Designing an antibody against a HicA family toxin

A glutamine on one strand of the target lies where the antibody's heavy and light chains meet, within reach of both. The target is a type II toxin-antitoxin system HicA family toxin from Microcystis aeruginosa, and the binder is an antibody Fv.

Target sequence: MHECLSNQEINFARLLNAFEKAGFRITRQRKHITMTNGEQTITIPRANPVNAYTMAGIVKEAGLTIEEFLELL

Starting design: VH: EVQLQESGPGLVKPSQSLSLTCTVTGYSITSEDYWNWLRQLPGNKLEWMGYINFAGITNYNPSLKRRISITRDTSKNQFFLQLNSVTTEDTATYYCARNEGERIGDFDYWGQGTSVTVSS VL: DIQMTQTTSSLSASLGDRVTISCRASQDIDNYLNWYQQKPDGTVKLLIYYASNLQSGVPSRFSGSGSGTDYSLTISNLDQDDIATYFCQQGGILPYTFGGGTKLEIK

A model of the two together, with the target as the first chain:
């Protein structure tokens, strides 16, 4: 897929940054990236782009609405 | 193509603050990368101090006990280290370094290093 | 914090030799292990990332291997320009941590 990176797909770095803005911090990397805000822990797959269903699930686990998440991008 | 260069005072008195600048050329610090400070203490002890990412979000080594602050000036393409309440144990060579946002923890470009002595 | 151990602090070898520098992590770091070269003037260069991937622009006579907790850097056909201190670094668990370095000298 040779599309412009800004359009329909969220790359890994932008996804990590969105959760960092939400107060999460990276704690470890393995197959997945683990992040915590002290109350909740999320895991982010190492993919470019991240699957939309997977992303929505992570957003919910982080305690965010989709709308709140989109504002952090 | 990316170049990083540290600058700042080489001598700081105990209890004062250490302030350093990293100037980045050939690449924007607002692109999708992470901008790190590291230091080499006596005895070859390299320590990761923290980063500021491409959007201005910071993450710090807990060992620095909130003495550290990393900031940036995007108009000058620079990022800064401030380390408060220094002691002689903060004497080190300080480096700035980049990692690509997709290769977190891989420091692919380093500055030349700047020596800082904390002494009365 | 993950402790990174390089038990050999200095190593002496001849031009053309093949040398191996070892690094051990205090727990499994899942190949998130990098190698750096620090020249005598203090400049630092990434050689190997993710245990065995050669960084762009690094000669192929450098190679990395290992997994789990045990990792190695191999330098083949040793050259005068290889006089340096070599550091391993783990990037798998924050805070990122470094080994104590192995100083390579050419006799």
């Amino acid at each position: 897929m040779h599309e412009c990176l800004s359009n329909q797909e969220i790359n890994f770095a932008r996804l990590l940054n969105a959760f960092e803005k939400a107060g999460f911090r990276i704690t470890r990397q393995r197959k997945h990236i683990t992040m915590t805000n002290g109350e909740q822990t999320i895991t982010i797959p190492r993919a470019n782009p991240v699957n939309a269903y997977t992303m929505a699930g992570i957003v919910k686990e982080a305690g965010l609405t989709i709308e709140e998440f989109l504002e952090l991008l | 193509e990316v170049q990083l260069q540290e600058s700042g005072p080489g001598l700081v008195k105990p209890s004062q603050s250490l302030s350093l600048t990293c100037t980045v050329t050939g690449y924007s610090i607002t692109s999708e990368d992470y901008w790190n400070w590291l230091r080499q203490l006596p005895g070859n002890k390299l320590e990761w101090m923290g980063y500021i990412n491409f959007a201005g979000i910071t993450n710090y080594n807990p060992s620095l006990k909130r003495r550290i602050s990393i900031t940036r000036d995007t108009s000058k393409n620079q990022f800064f280290l401030q380390l408060n309440s220094v002691t002689t144990e903060d004497t080190a060579t300080y480096y700035c370094a980049r990692n690509e946002g997709e290769r977190i923890g891989d420091f692919d470009y380093w500055g030349q290093g700047t020596s800082v002595t904390v002494s009365s | 914090d993950i402790q990174m151990t390089q038990t050999t602090s200095s190593l002496s070898a001849s031009l053309g030799d093949r040398v191996t520098i070892s690094c051990r992590a205090s727990q499994d770091i899942d190949n998130y292990l990098n190698w750096y070269q620090q020249k005598p003037d203090g400049t630092v260069k990434l050689l190997i990332y993710y245990a065995s991937n050669l960084q762009s622009g690094v000669p192929s006579r450098f190679s990395g291997s290992g997994s789990g907790t045990d990792y190695s850097l191999t330098i083949s056909n040793l050259d005068q320009d290889d006089i340096a201190t070599y550091f391993c670094q783990q990037g798998g668990i924050l805070p990122y941590t470094f080994g104590g370095g192995t100083k390579l000298e050419i006799k």

Binder residues are marked HC (heavy chain) or LC (light chain), and unmarked residues belong to the target. Numbering is sequential along each chain. Each mutant is made from, and compared with, the parent sequence, meaning the best design so far. All structures and outcomes here are computed predictions, untested by experiment.

1. Which better describes the mutant with LC Gly92Arg and LC Ile93Leu: a stronger binder than the parent sequence, or a weaker one? Prediction: a much weaker one. In the parent's CDR-L3, LC Gly92 pairs its backbone with that of Gln29, while LC Ile93 grazes Thr27, Arg28 and Arg30. The mutant cannot be placed reliably on the target. Arginine may crowd the backbone pairing, though the edits are not separated here. Both are dropped.

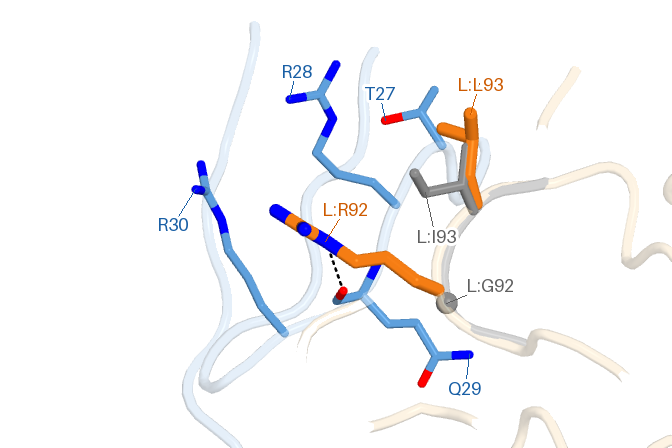
LC Gly92Arg and LC Ile93Leu near Thr27, Arg28, Gln29 and Arg30, with old side chains gray, new ones orange and target residues blue. These views use one predicted model apiece and draw its polar contacts as dashes; the discussion ignores those that don't recur across predictions.

2. Suppose someone swaps in HC Asn59Tyr. Is that an upgrade for binding? Prediction: no, a large downgrade. HC Asn59, in CDR-H2, only brushes Arg25 and Ile26, yet with tyrosine no dependable binding arrangement emerges. The ring may lack room, and asparagine stays.

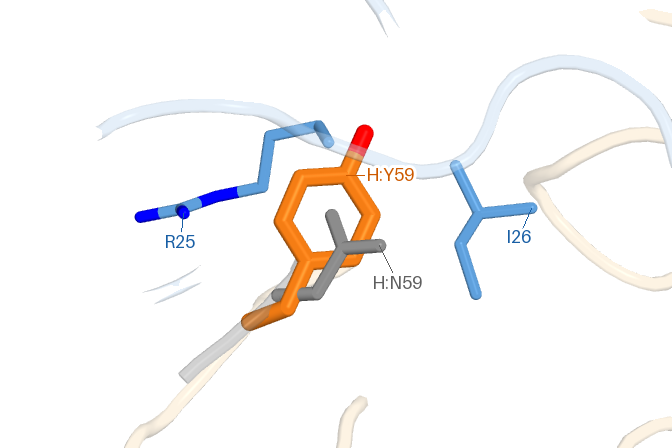
HC Asn59Tyr beside Arg25 and Ile26.

3. How do HC Phe54Tyr and LC Tyr32Val look for binding? Prediction: poor; binding deteriorates. In CDR-H2, HC Tyr54 hydrogen-bonds to the Ala13 backbone and still rests on Asn17, but gives up phenylalanine's packing against Ala13 and Arg14. In CDR-L1, LC Tyr32 lies against Gln29, Arg30 and Arg46, hydrogen-bonding to Arg46 and the Arg30 backbone; valine retains only the Arg30 packing. HC Glu32 also loses its salt bridge to Arg14. Either edit could be responsible, and neither is kept.

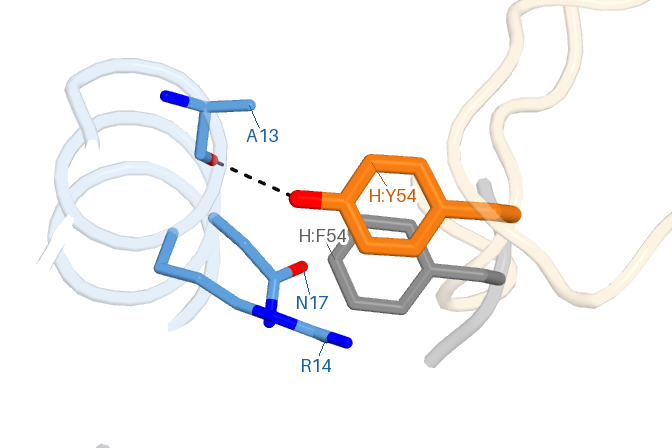
HC Phe54Tyr with Ala13, Arg14 and Asn17.

4. Is the LC Gly92Ser mutant a stronger binder than the parent sequence, or a weaker one? Prediction: a stronger binder. Serine preserves the backbone pairing with Gln29 and adds a side-chain hydrogen bond to that residue's backbone. Its small hydroxyl plausibly fastens CDR-L3 to the strand. The edit is carried forward.

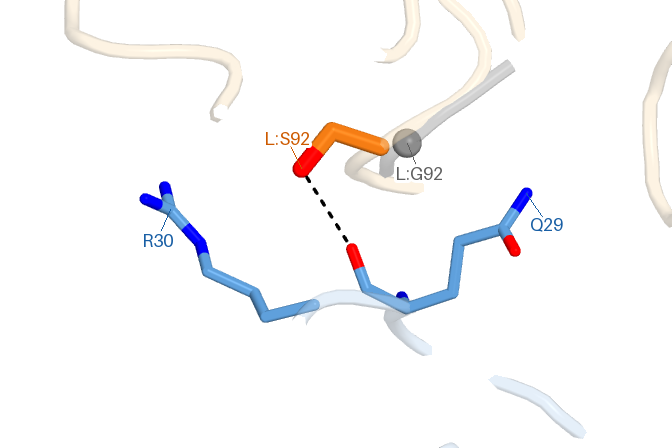
LC Gly92Ser beside Gln29 and Arg30.

5. Would HC Gly101Leu with LC Tyr32Gly be an upgrade? Prediction: no, a downgrade. In CDR-H3, leucine settles against Ala13, where glycine hardly reaches the helix. LC Gly32, however, keeps none of tyrosine's hold on Gln29, Arg30 and Arg46. The missing ring seems the likelier cause, although this pair alone cannot show it. Both edits are discarded.

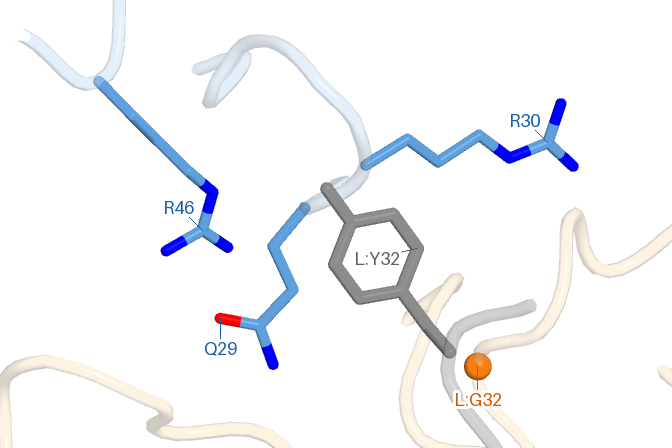
LC Tyr32Gly with Gln29, Arg30 and Arg46.

6. How does LC Ser92Tyr look for binding? Prediction: very poor; binding deteriorates sharply. Serine's hydrogen bonds to Gln29 give way to a complex with no trustworthy placement. Together with the earlier arginine mutant, this suggests that bulky side chains do not fit so near the strand. Serine stays.

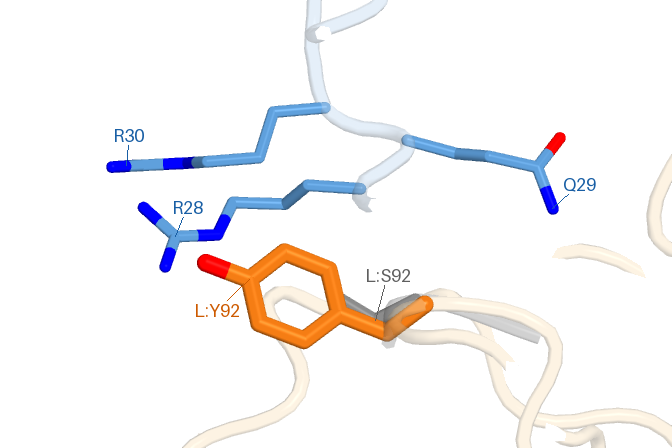
LC Ser92Tyr near Arg28, Gln29 and Arg30.

7. Does LC Tyr32Gln make a stronger binder or a weaker one? Prediction: a weaker one. Glutamine leans on Gln29 but lets go of Arg30 and Arg46, and hydrogen bonds to Gln29 from LC Gly91 and the LC Ser92 side chain disappear. A flexible amide apparently cannot replace a broad ring tipped with a hydroxyl, so tyrosine remains.

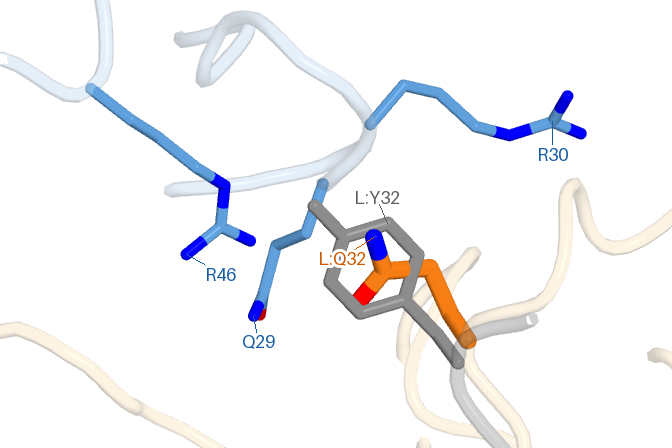
LC Tyr32Gln among Gln29, Arg30 and Arg46.

8. Suppose LC Tyr32Val goes in alone. Is that an upgrade? Prediction: no, a large downgrade. Valine merely skims Gln29 and Arg30, and in CDR-H3, HC Ile104 loses its backbone hydrogen bond to Gln29. The tyrosine may therefore support neighboring contacts as well as its own. The edit is rejected.

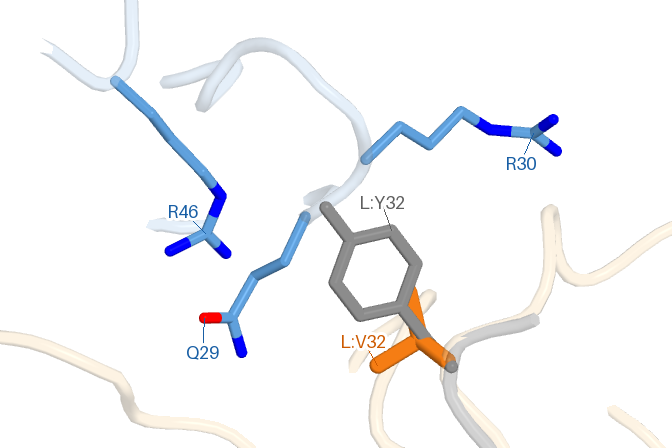
LC Tyr32Val with Gln29, Arg30 and Arg46.

9. How does LC Ser92Ala look for binding? Prediction: very poor; binding falls steeply. Alanine keeps the backbone pairing with Gln29 but has no hydroxyl for the side-chain bond. LC Tyr32 also slips off Gln29, and LC Ile93 off Arg28. Small size alone seems insufficient, which points to the hydroxyl as serine's advantage. Serine is retained.

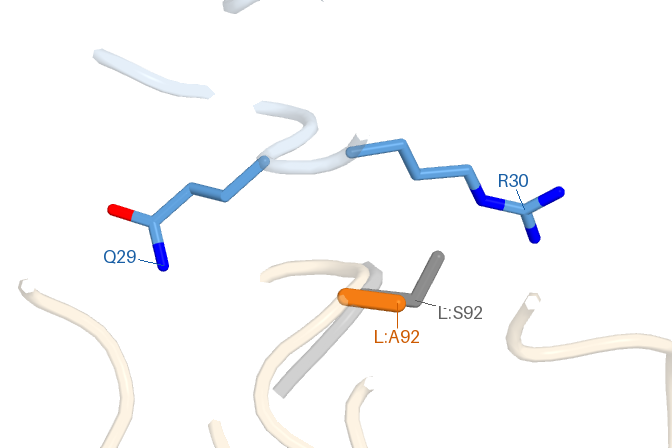
LC Ser92Ala beside Gln29 and Arg30.

10. Which describes HC Ile57Gly with HC Asn59Phe: stronger than the parent sequence, or weaker? Prediction: far weaker. In the parent's CDR-H2, HC Ile57 covers Glu20 and Lys21, and HC Asn59 now rests against Arg25. The mutant finds no convincing position and is set aside. Lost packing or added bulk could explain this, the latter echoing HC Asn59Tyr.

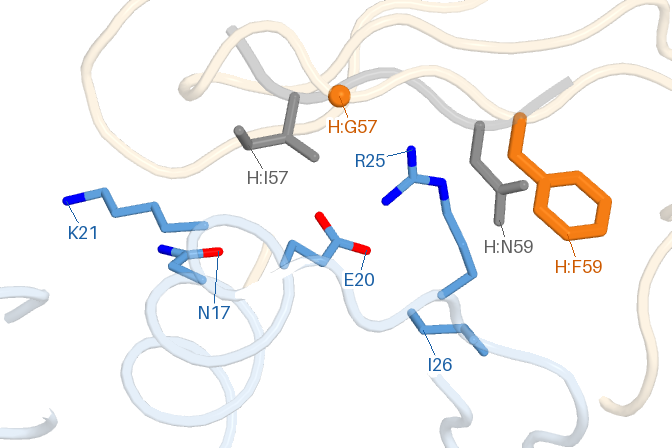
HC Ile57Gly and HC Asn59Phe near Glu20, Lys21 and Arg25.

11. Suppose someone introduces HC Asn53Ser and HC Ile57Glu. Is that an upgrade? Prediction: no, a severe downgrade. HC Asn53, in CDR-H2, hydrogen-bonds to Asn17 and Glu20, whereas the shorter serine makes no lasting contact. HC Glu57 still touches Lys21 but leaves Glu20, perhaps repelled by its like charge. The backbone bond from HC Thr58 to Arg25 also goes. The blame cannot be divided, and neither edit survives.

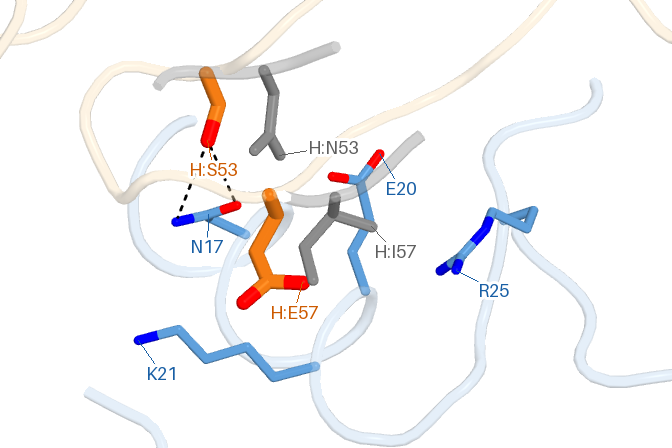
HC Asn53Ser and HC Ile57Glu with Asn17, Glu20, Lys21 and Arg25.

12. How does HC Gly101Leu look on its own? Prediction: unremarkable, with binding about unchanged. Leucine gains packing on Ala13 while HC Asn53 loses its hydrogen bond to Asn17, possibly an even trade. This implicates LC Tyr32Gly in the decline of mutant 5. The parent sequence keeps glycine.

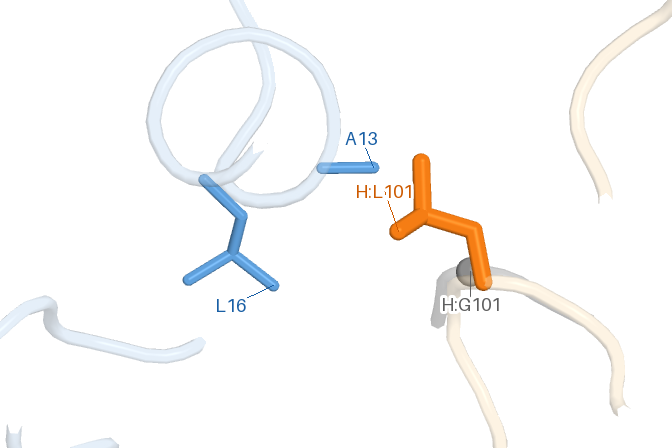
HC Gly101Leu near Ala13 and Leu16.

13. Is the HC Ala55Ser mutant a stronger binder or a weaker one? Prediction: a stronger binder. Alanine at this CDR-H2 position scarcely meets Asn17 and Lys21. Serine hydrogen-bonds to Asn17, and HC Tyr34 gains packing against Glu20. The hydroxyl likely suits this polar helix face because it offers a partner with little added bulk. The edit joins the parent sequence.

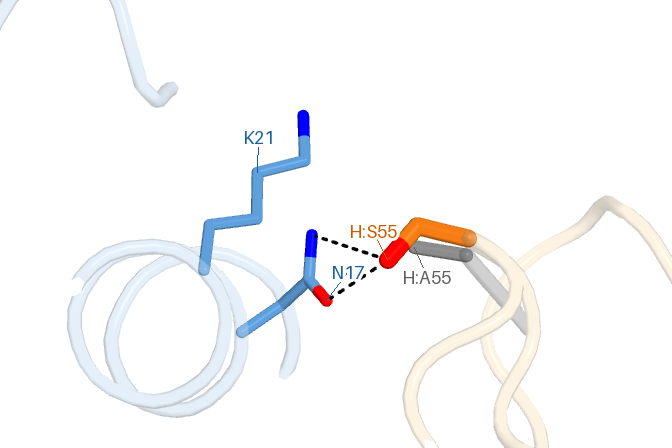
HC Ala55Ser beside Asn17 and Lys21.

14. Would swapping in HC Asp33Ser and HC Phe54Asn be an upgrade? Prediction: yes, an upgrade. HC Asn54 trades the ring's packing on Ala13 and Asn17 for a hydrogen bond to Asn17, while HC Asn53 loses its own. HC position 33, in CDR-H1, has no stable target contact before or after. Elsewhere, HC Glu32 shifts its hydrogen bond from Asn11 to the Arg14 backbone, HC Ser55 meets Lys21, and HC Glu102 bonds to Asn48. The polar network may fit better, but neither edit can be credited alone. Both are kept.

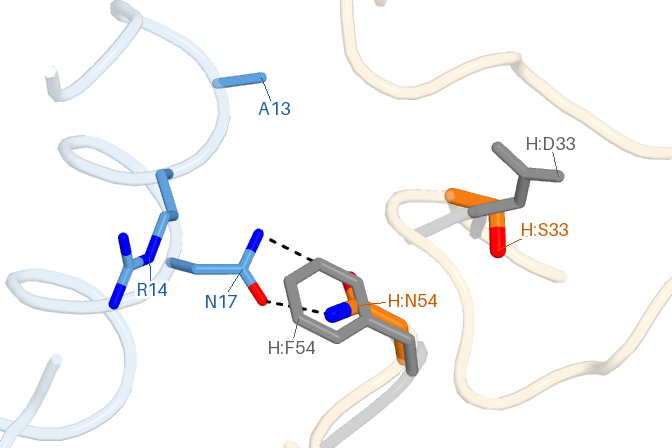
HC Asp33Ser and HC Phe54Asn with Ala13, Arg14 and Asn17.

15. How do HC Asn53Gln and HC Thr58Ile look for binding? Prediction: very poor; binding deteriorates greatly. In CDR-H2, HC Gln53 keeps the hydrogen bond to Glu20 and adds packing there, and HC Ile58 preserves the backbone bond to Arg25. HC Glu32 loses its bond to the Arg14 backbone, but the contacts do not explain so large a drop. Neither edit is adopted.

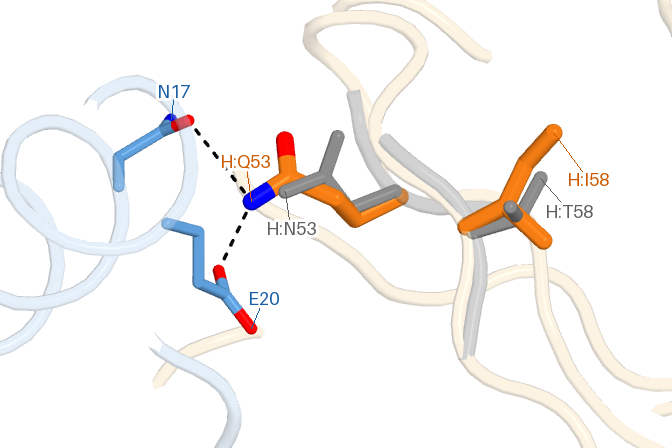
HC Asn53Gln and HC Thr58Ile with Asn17 and Glu20.

16. Do LC Asp28Glu and LC Ile93Leu give a stronger binder or a weaker one? Prediction: neither; it binds about equivalently. In CDR-L1, LC Glu28 loses aspartate's salt bridge to Arg30, but LC Asp30 forms one, perhaps compensating. LC Leu93 lies against Arg28 as isoleucine does, hinting that arginine is the trouble in mutant 1. The parent sequence stands.

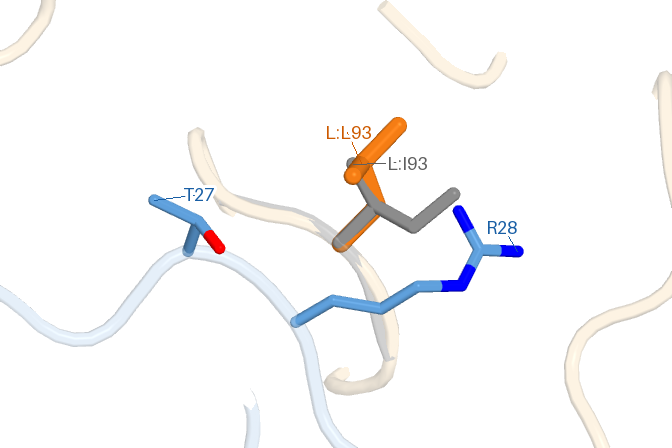
LC Ile93Leu beside Thr27 and Arg28.

The best design is mutant 14, which carries LC Gly92Ser, HC Asp33Ser, HC Phe54Asn and HC Ala55Ser. It is predicted to bind far better than the start, with a confidently modelled interface.

Final design: VH: EVQLQESGPGLVKPSQSLSLTCTVTGYSITSESYWNWLRQLPGNKLEWMGYINNSGITNYNPSLKRRISITRDTSKNQFFLQLNSVTTEDTATYYCARNEGERIGDFDYWGQGTSVTVSS VL: DIQMTQTTSSLSASLGDRVTISCRASQDIDNYLNWYQQKPDGTVKLLIYYASNLQSGVPSRFSGSGSGTDYSLTISNLDQDDIATYFCQQGSILPYTFGGGTKLEIK

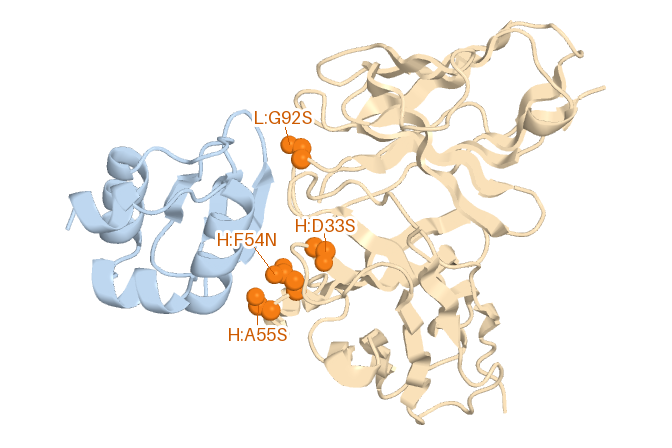
The whole final complex, with the target pale blue, the binder pale orange and side chains that differ from the start as orange spheres.

Along the target's strand, the predictions favor close backbone contact: LC Leu94 pairs with Thr27, while LC Gly91, LC Ser92 and HC Ile104 hold Gln29. Serine does best of the residues tried at LC position 92. At LC position 32, tyrosine is preferred, spanning Gln29, Arg30 and Arg46, with an acidic CDR-L1 residue nearby for Arg30.

Along the helix, the predictions favor compact polar side chains facing Asn17, namely HC Ser55 and HC Asn54, the latter tried only alongside HC Ser33. HC Tyr34, HC Tyr51 and HC Asn53 hydrogen-bond to Glu20, and HC Ile57 supplies nonpolar packing. The predictions argue against alanine or bulk at LC position 92, removing the LC Tyr32 ring, and aromatic residues at HC position 59. Replacing HC Asn53 or HC Ile57 also looks unfavorable, though that evidence comes only from paired edits.